# Substitutions in an antibody Fv against a DUF951 domain-containing protein

The starting design was an antibody Fv modelled against the strands and loops of a DUF951 domain-containing protein from Bacillota.

Target sequence: MPIKFEIGDVVELKKNHPCGGNTFEIMRIGMDFRIKCFTCDKQLWIERAELERRLKKHISKDEAKK

Starting design: VH: QVQLVQSGAEVKKPGSSVKVSCKASGGSFSTDYIHWVRQAPGQGLEWMGGIYPGFHLTDYNQRFKGRVTITADESTSTAYMELSSLRSEDTAVYYCAREGDYKELDSVFVYWGQGTLVTVSS VL: DIVMTQTPLSLSVTPGQPASISCRSSQSLLDIYGNNDLHWYLQKPGQSPQLLIYFASNRFSGVPDRFSGSGSGTDFTLKISRVEAEDVGVYYCMQDLNPPRTFGQGTKLEIK

In silico complex, binder last:
Amino acid sequence: MPIKFEIGDVVELKKNHPCGGNTFEIMRIGMDFRIKCFTCDKQLWIERAELERRLKKHISKDEAKK
Amino acid sequence: QVQLVQSGAEVKKPGSSVKVSCKASGGSFSTDYIHWVRQAPGQGLEWMGGIYPGFHLTDYNQRFKGRVTITADESTSTAYMELSSLRSEDTAVYYCAREGDYKELDSVFVYWGQGTLVTVSS
Amino acid sequence: DIVMTQTPLSLSVTPGQPASISCRSSQSLLDIYGNNDLHWYLQKPGQSPQLLIYFASNRFSGVPDRFSGSGSGTDFTLKISRVEAEDVGVYYCMQDLNPPRTFGQGTKLEIK
Repeated sequence: MPIKFEIGDVVELKKNHPCGGNTFEIMRIGMDFRIKCFTCDKQLWIERAELERRLKKHISKDEAKK
Repeated sequence: QVQLVQSGAEVKKPGSSVKVSCKASGGSFSTDYIHWVRQAPGQGLEWMGGIYPGFHLTDYNQRFKGRVTITADESTSTAYMELSSLRSEDTAVYYCAREGDYKELDSVFVYWGQGTLVTVSS
Repeated sequence: DIVMTQTPLSLSVTPGQPASISCRSSQSLLDIYGNNDLHWYLQKPGQSPQLLIYFASNRFSGVPDRFSGSGSGTDFTLKISRVEAEDVGVYYCMQDLNPPRTFGQGTKLEIK
């Protein structure tokens, strides 16, 4: 069951980025996702399956802008 | 300062595998996004995939995903690219490259290894 | 895959004269932040590639100001205002908007 992601959505992942942050903005969507760490602004590519496996919380872009 | 040093040239037979190393220095390695790019003789550049070691992320060009495995060893600051089921068209120079240090240089290949020639012949 | 098409594939230039290289993408490289995910590299004879221009128009540190990049969306240009002997090599554009990252075919710059 695929989770529906949109550009601008925010994801909290189970594994921390090396900078210590765990919250990322979805920048691009395709076979892979481009995500940006909110703490250090590092951008990374992650496969959909891996993103879903690591997913702790998914916040829509409308909710995140608050 | 930042330096990427690759393993030496290799000659391989069709059907075999090759594993090229890329030793990184001058960075923290766990946050060094390392990519592999190849160049067949007289041809252009082709991105194969990349690894972000500290987050255990790999990203592959689907053209190679069934044959390429990219790994990293943080204890030695070394990334590896292994290509299996070699064919003559895999003859190429294989480069490792690292993204820049600043956020505006994310996805930009700033530092390059010297290249490793892999020759596949009968 | 995003296809990157460079023209010309070969360019012969008298020293001191300008050079211009075109790179076109099969789809827009403009991201949601207004940046064009298009970078230029130079591979000098016998060397590894080196970064020249990132995000279409930003010169990398140490790159001479005779190099400039321009364009947006699908149409990009690298210009050298006055070609010097050290500029010989193959120029590549690369996109990083969507994987797989793809390069143009390369433009070989020669003197004379």

Binding was never measured, and every structure and outcome described here was computed. Residues are numbered sequentially along each chain, with antibody residues labelled heavy or light.

In CDR-H2, heavy Tyr52, Phe55 and Leu57 covered a patch around target His17, Pro18 and Leu44. In CDR-H3, heavy Glu99 and Asp106 formed salt bridges with target Lys42, and heavy Lys103 formed one with target Asp41. Light Ile32 and Tyr33 met target Ile7, Glu25 and Met27, while light Pro99 rested against target Asp32 and Trp45. Each candidate was made from, and compared with, the best design so far, called the parent.

1. Heavy His56 to Asp was predicted to be a large improvement. Both residues made a backbone hydrogen bond to target Arg54, but the aspartate also lay against target Lys15. A negative charge probably suited these two basic neighbours. Although heavy Thr31 and Tyr33 lost their contacts with target Pro18 and Leu44, this candidate became the parent.

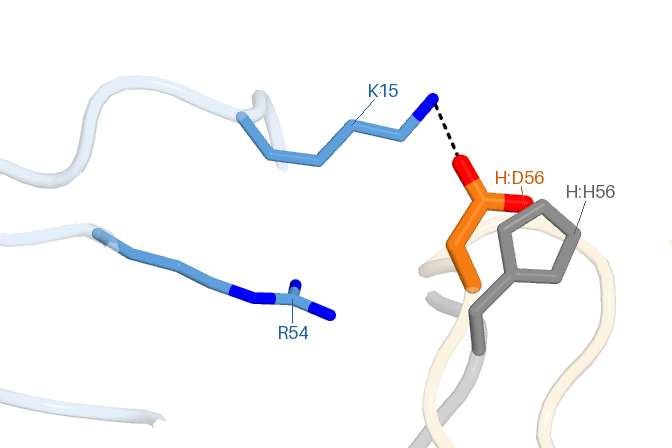
Heavy His56 to Asp, with the old side chain in gray, the new one in orange, and target Lys15 and Arg54 in blue. Only one of the repeated predictions is pictured each time, with dashes for its possible hydrogen bonds; the text follows the consensus of the predictions, so the two can differ.

2. With light Asn98 to Leu and light Pro99 to Tyr applied, predicted binding was reduced. The asparagine had grazed target Arg28 and Trp45, whereas the leucine made no lasting contact. The tyrosine met target Asp32 and Trp45, as the proline had. Either the lost amide or the added bulk could have been responsible, and the pair was dropped.

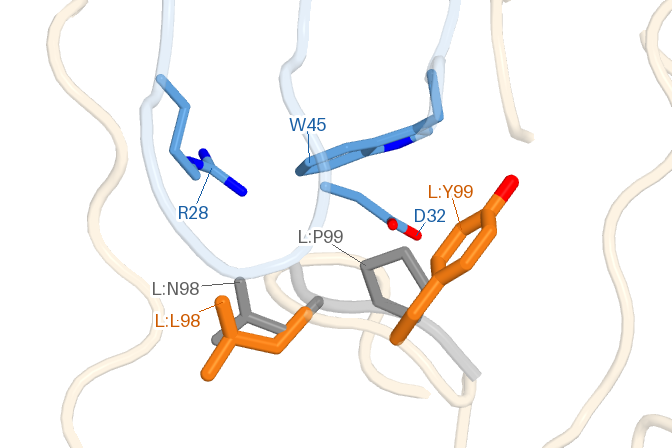
Light Asn98 to Leu and light Pro99 to Tyr, with target Arg28, Asp32 and Trp45.

3. Heavy Asp56 to Ser with heavy Asp106 to Phe was worth a look, because it impaired modelled binding. The serine kept the backbone hydrogen bond to target Arg54 but lost target Lys15. The phenylalanine lay against target Asp41 and Lys42, giving up the salt bridge to that lysine and a hydrogen bond to the backbone of target Gln43. Removing two acids near lysines plausibly outweighed new packing elsewhere, though their shares could not be separated. Neither substitution was kept.

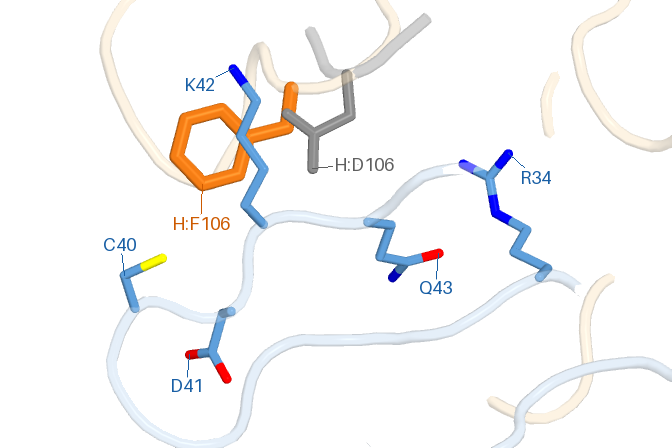
Heavy Asp106 to Phe, with target Arg34, Asp41, Lys42 and Gln43.

4. For the candidate carrying light Pro99 to Glu, computed association was disfavored relative to the parent. The glutamate stayed against target Trp45 and added a hydrogen bond to it, but also brought a negative charge close to target Asp32. Repulsion between the two acids probably cost more than the bond returned, and the proline stayed.

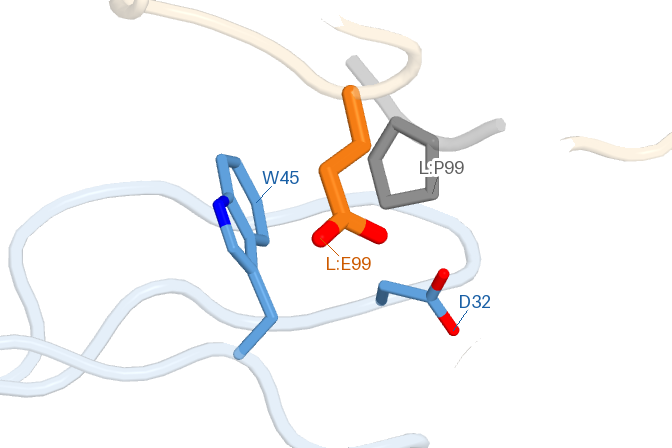
Light Pro99 to Glu, with target Asp32 and Trp45.

5. The light Asn98 to Gln candidate, set against the parent, was predicted to bind about the same. The longer amide kept a faint contact with target Trp45 and lost an equally faint one with target Arg28. Heavy Lys103 also stopped packing against target Asp41, apparently at little cost. The parent was retained.

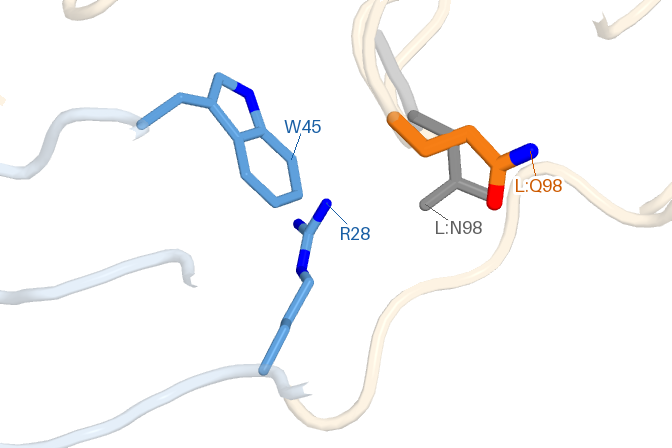
Light Asn98 to Gln, with target Arg28 and Trp45.

6. Heavy Asp32 to His with light Asp37 to Leu was a predicted improvement. The histidine brushed target Lys42 from a position that had made no steady contact, while the leucine exchanged a salt bridge with target Arg28 for a glancing touch. Heavy Thr31 gained contacts with target Pro18 and Lys42, and heavy Tyr33 regained target Leu44. Some contacts disappeared, including a salt bridge between light Asp96 and target Arg34. Better seating of CDR-H1 may explain the gain, but neither substitution was tested alone. Both were carried forward.

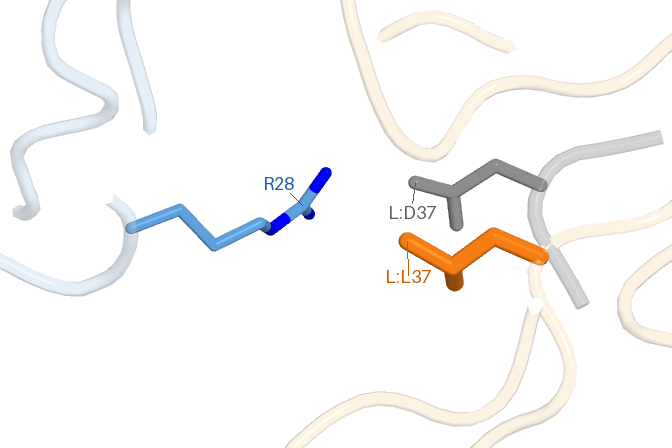
Light Asp37 to Leu, with target Arg28.

7. With light Ile32 to Trp applied, modelled binding was maintained. The isoleucine had only just reached target Ile7, whereas the larger indole rested against it, and light Tyr33 gained a hydrogen bond to target Glu25. Extra nonpolar surface seemed to offer little here, so the parent stood.

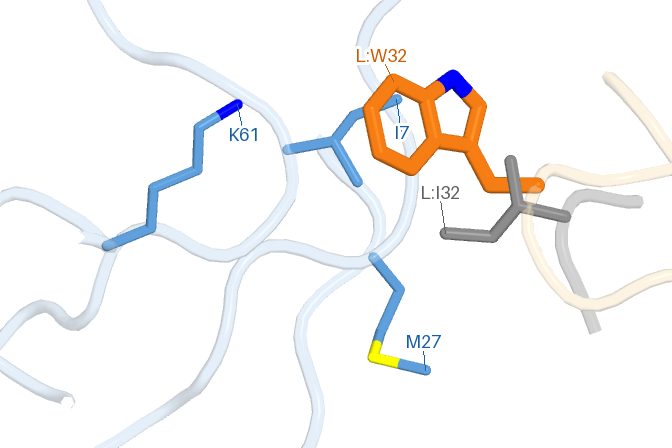
Light Ile32 to Trp, with target Ile7, Met27 and Lys61.

8. Heavy Phe55 to Asp deserved a look, because it severely impaired predicted binding. The ring had contacted target Leu13, Lys15, Asn16, His17, Pro18, Phe24 and Leu44. The aspartate hydrogen-bonded to target His17 and kept the backbone bond to target Arg54, but packed only against target Pro18. A small, charged group was probably a poor filler for this partly hydrophobic site, and the substitution was discarded.

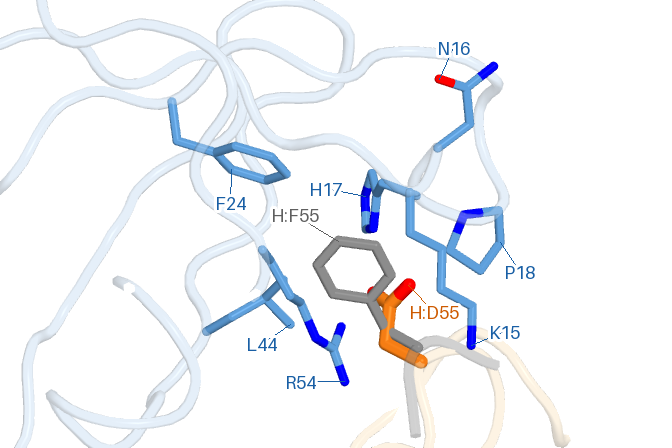
Heavy Phe55 to Asp, with target Lys15, His17, Pro18, Phe24 and Leu44.

9. For the candidate carrying light Pro99 to Leu, computed association was favored over the parent. The proline in this parent touched only target Trp45, while the leucine reached target Asp32 as well. CDR-L1 also gained contacts with target Glu25, Met27 and Lys36, though light Leu97 lost a backbone hydrogen bond to target Arg28. Leucine plausibly filled the space without the charge of glutamate or the bulk of tyrosine. This candidate became the parent.

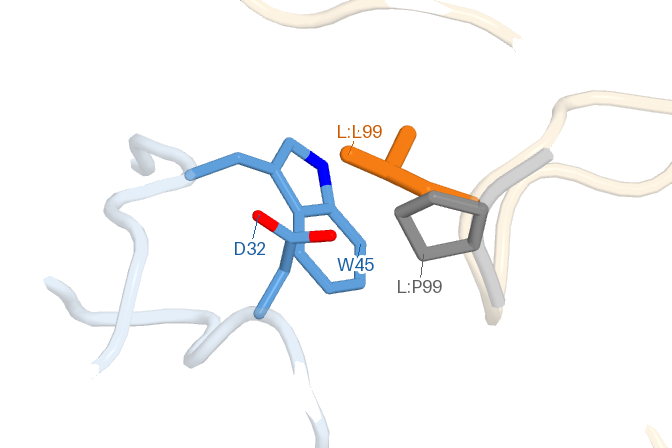
Light Pro99 to Leu, with target Asp32 and Trp45.

10. The candidate combining heavy Tyr52 to Asp and light Asp96 to Leu was predicted to bind far more weakly than the parent. The tyrosine had hydrogen-bonded to target His17 and lain against target His17, Lys42 and Leu44. Light Asp96 had held target Arg34 through a salt bridge and a backbone hydrogen bond. The candidate could not be placed reliably on the target, so its new contacts were unknown. Either loss may have mattered, and both substitutions were dropped.

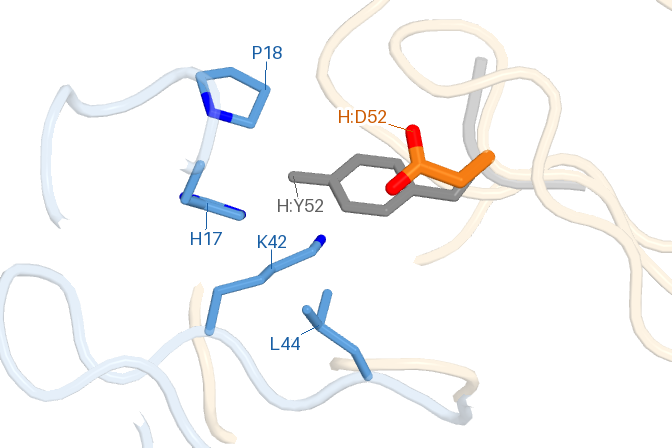
Heavy Tyr52 to Asp, with the candidate laid onto the parent's pose beside target His17, Pro18, Lys42 and Leu44.

11. Heavy Gly54 to Ala was, by prediction, likely a wash. The glycine had skimmed target Lys15 and Pro18. The alanine settled against that proline, but heavy Phe55 lost its own contact with it. One contact seemed simply to replace another, and the glycine was kept.

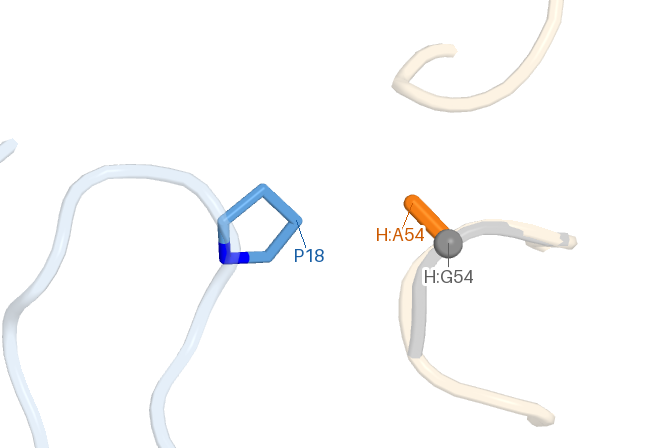
Heavy Gly54 to Ala, with target Pro18.

12. With light Gln27 to Trp and light Asp96 to Tyr applied, expected binding was greatly reduced. The glutamine had scarcely touched target Arg28, and its replacement found no steady partner. The tyrosine leaned on target Trp45 but lost both the salt bridge and the backbone hydrogen bond to target Arg34. Light Asn98 also lost its hydrogen bond to target Arg28. The missing aspartate was the likelier cause, although its effect was not isolated. The parent was retained.

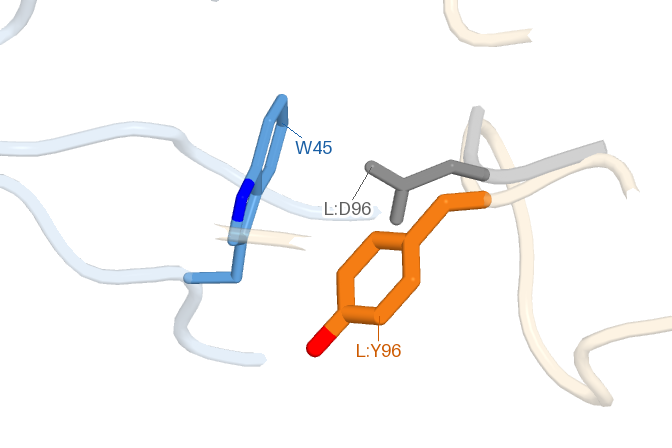
Light Asp96 to Tyr beside target Trp45, with the parent laid onto the candidate's pose.

13. Light Leu37 to Asn was worth a look, because it hardly moved predicted binding. The leucine had made only slight contact with target Arg34, whereas the asparagine hydrogen-bonded to it. Such a bond may merely repay the cost of stripping water from the polar groups involved. The leucine stayed.

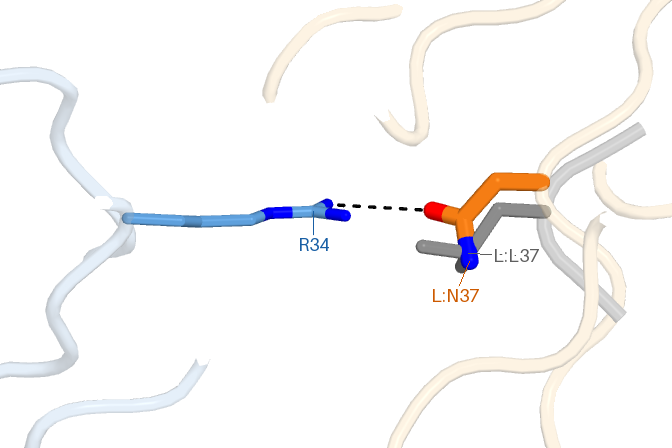
Light Leu37 to Asn, with target Arg34.

14. For the candidate carrying light Asn98 to Gln, now made from the newer parent, computed association was on par with that parent. The asparagine's hydrogen bond to target Arg28 gave way to a faint contact with target Trp45, and CDR-L1 lost contacts with target Met27 and Lys36. Light Leu97 gained a backbone hydrogen bond to target Arg28, which perhaps compensated. The substitution was not kept.

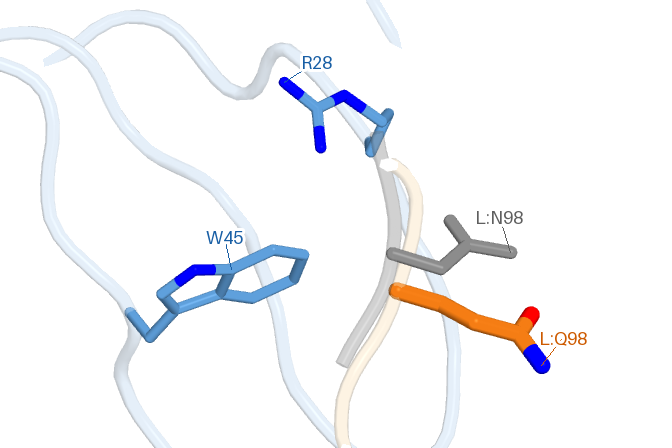
Light Asn98 to Gln, shown beside target Arg28 and Trp45.

15. The light Leu37 to His candidate and the parent were predicted to bind about equally. Both side chains only grazed target Arg34. Since leucine, asparagine and histidine fared alike, this position appeared tolerant of differences in shape and polarity. The parent stood.

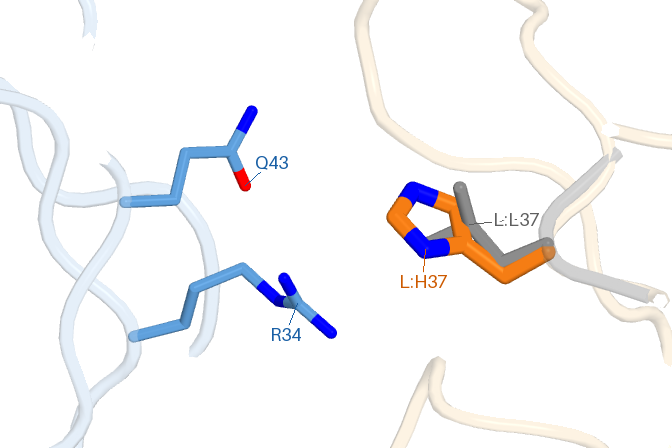
Light Leu37 to His, with target Arg34 and Gln43.

16. Heavy Phe55 to Leu was predicted to be a large setback. The leucine kept target Lys15, His17 and Pro18 and the backbone hydrogen bond to target Arg54, but no longer reached target Leu13, Asn16, Phe24 or Leu44. Heavy Asp56 also lost the salt bridge it made with target Lys15 in the parent. Together with candidate 8, this suggested that the site needed the reach and flat face of the ring as well as its hydrophobicity. The phenylalanine was retained.

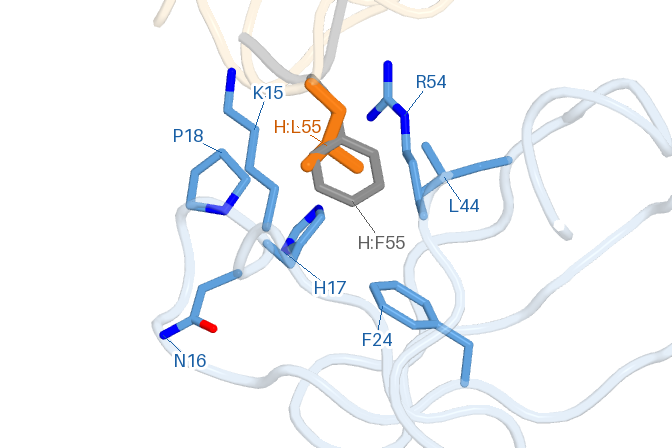
Heavy Phe55 to Leu, with target Lys15, His17, Pro18, Phe24 and Leu44.

17. With heavy Leu57 to Tyr applied, modelled binding was sharply reduced. The leucine had sat against target Leu44 and Ile46. The tyrosine left target Leu44 and spread across target Trp45, Ile46, Glu47 and Glu50, hydrogen-bonding to the backbone of target Glu47. Meanwhile heavy Phe55 lost target Leu13 and Pro18, and heavy Asp56 lost its salt bridge. The larger ring probably won its contacts by unseating its neighbours, and it was not carried forward.

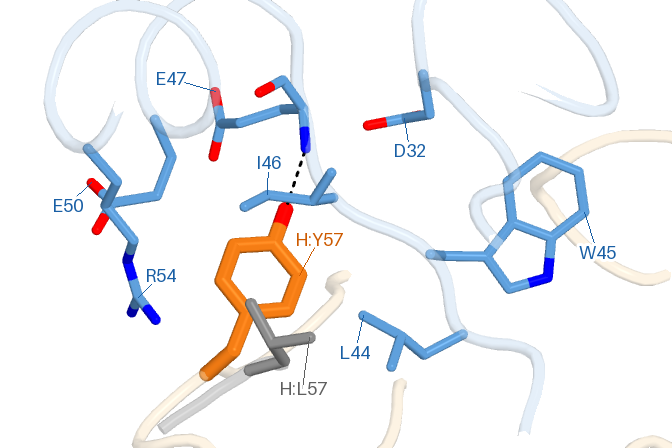
Heavy Leu57 to Tyr, with target Leu44, Trp45, Ile46, Glu47 and Glu50.

The best design overall was candidate 9, which carried heavy Asp32 to His, heavy His56 to Asp, light Asp37 to Leu and light Pro99 to Leu. It was predicted to bind far better than the starting design, and its interface was modelled with confidence.

Final design: VH: QVQLVQSGAEVKKPGSSVKVSCKASGGSFSTHYIHWVRQAPGQGLEWMGGIYPGFDLTDYNQRFKGRVTITADESTSTAYMELSSLRSEDTAVYYCAREGDYKELDSVFVYWGQGTLVTVSS VL: DIVMTQTPLSLSVTPGQPASISCRSSQSLLDIYGNNLLHWYLQKPGQSPQLLIYFASNRFSGVPDRFSGSGSGTDFTLKISRVEAEDVGVYYCMQDLNLPRTFGQGTKLEIK

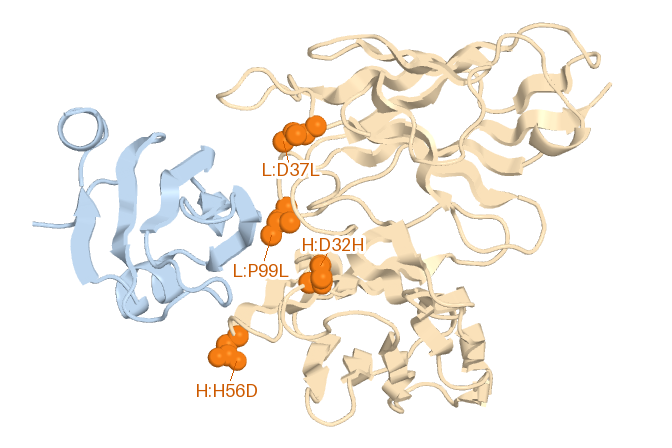
The final complex, with the target in pale blue, the antibody in pale orange, and side chains that differ from the start as orange spheres.

Against this target, the predictions favored an interface anchored by CDR-H2. They preferred phenylalanine at heavy 55 for the patch around target His17, Phe24 and Leu44, an acid at heavy 56 beside target Lys15, and a compact nonpolar residue at heavy 57. At light 99 they favored a medium-sized aliphatic side chain against target Asp32 and Trp45. Paired substitutions supported, with less certainty, keeping tyrosine at heavy 52 and the acids at heavy 106 and light 96, which faced target Lys42 and Arg34 respectively. Histidine at heavy 32 and leucine at light 37 were favored as a pair.

The predictions argued against shrinking heavy 55, enlarging heavy 57, removing those acids, or placing a negative charge beside target Asp32. Added packing at heavy 54 or light 32 and an added hydrogen bond at light 37 made little difference, so a new contact alone was a poor guide to predicted binding.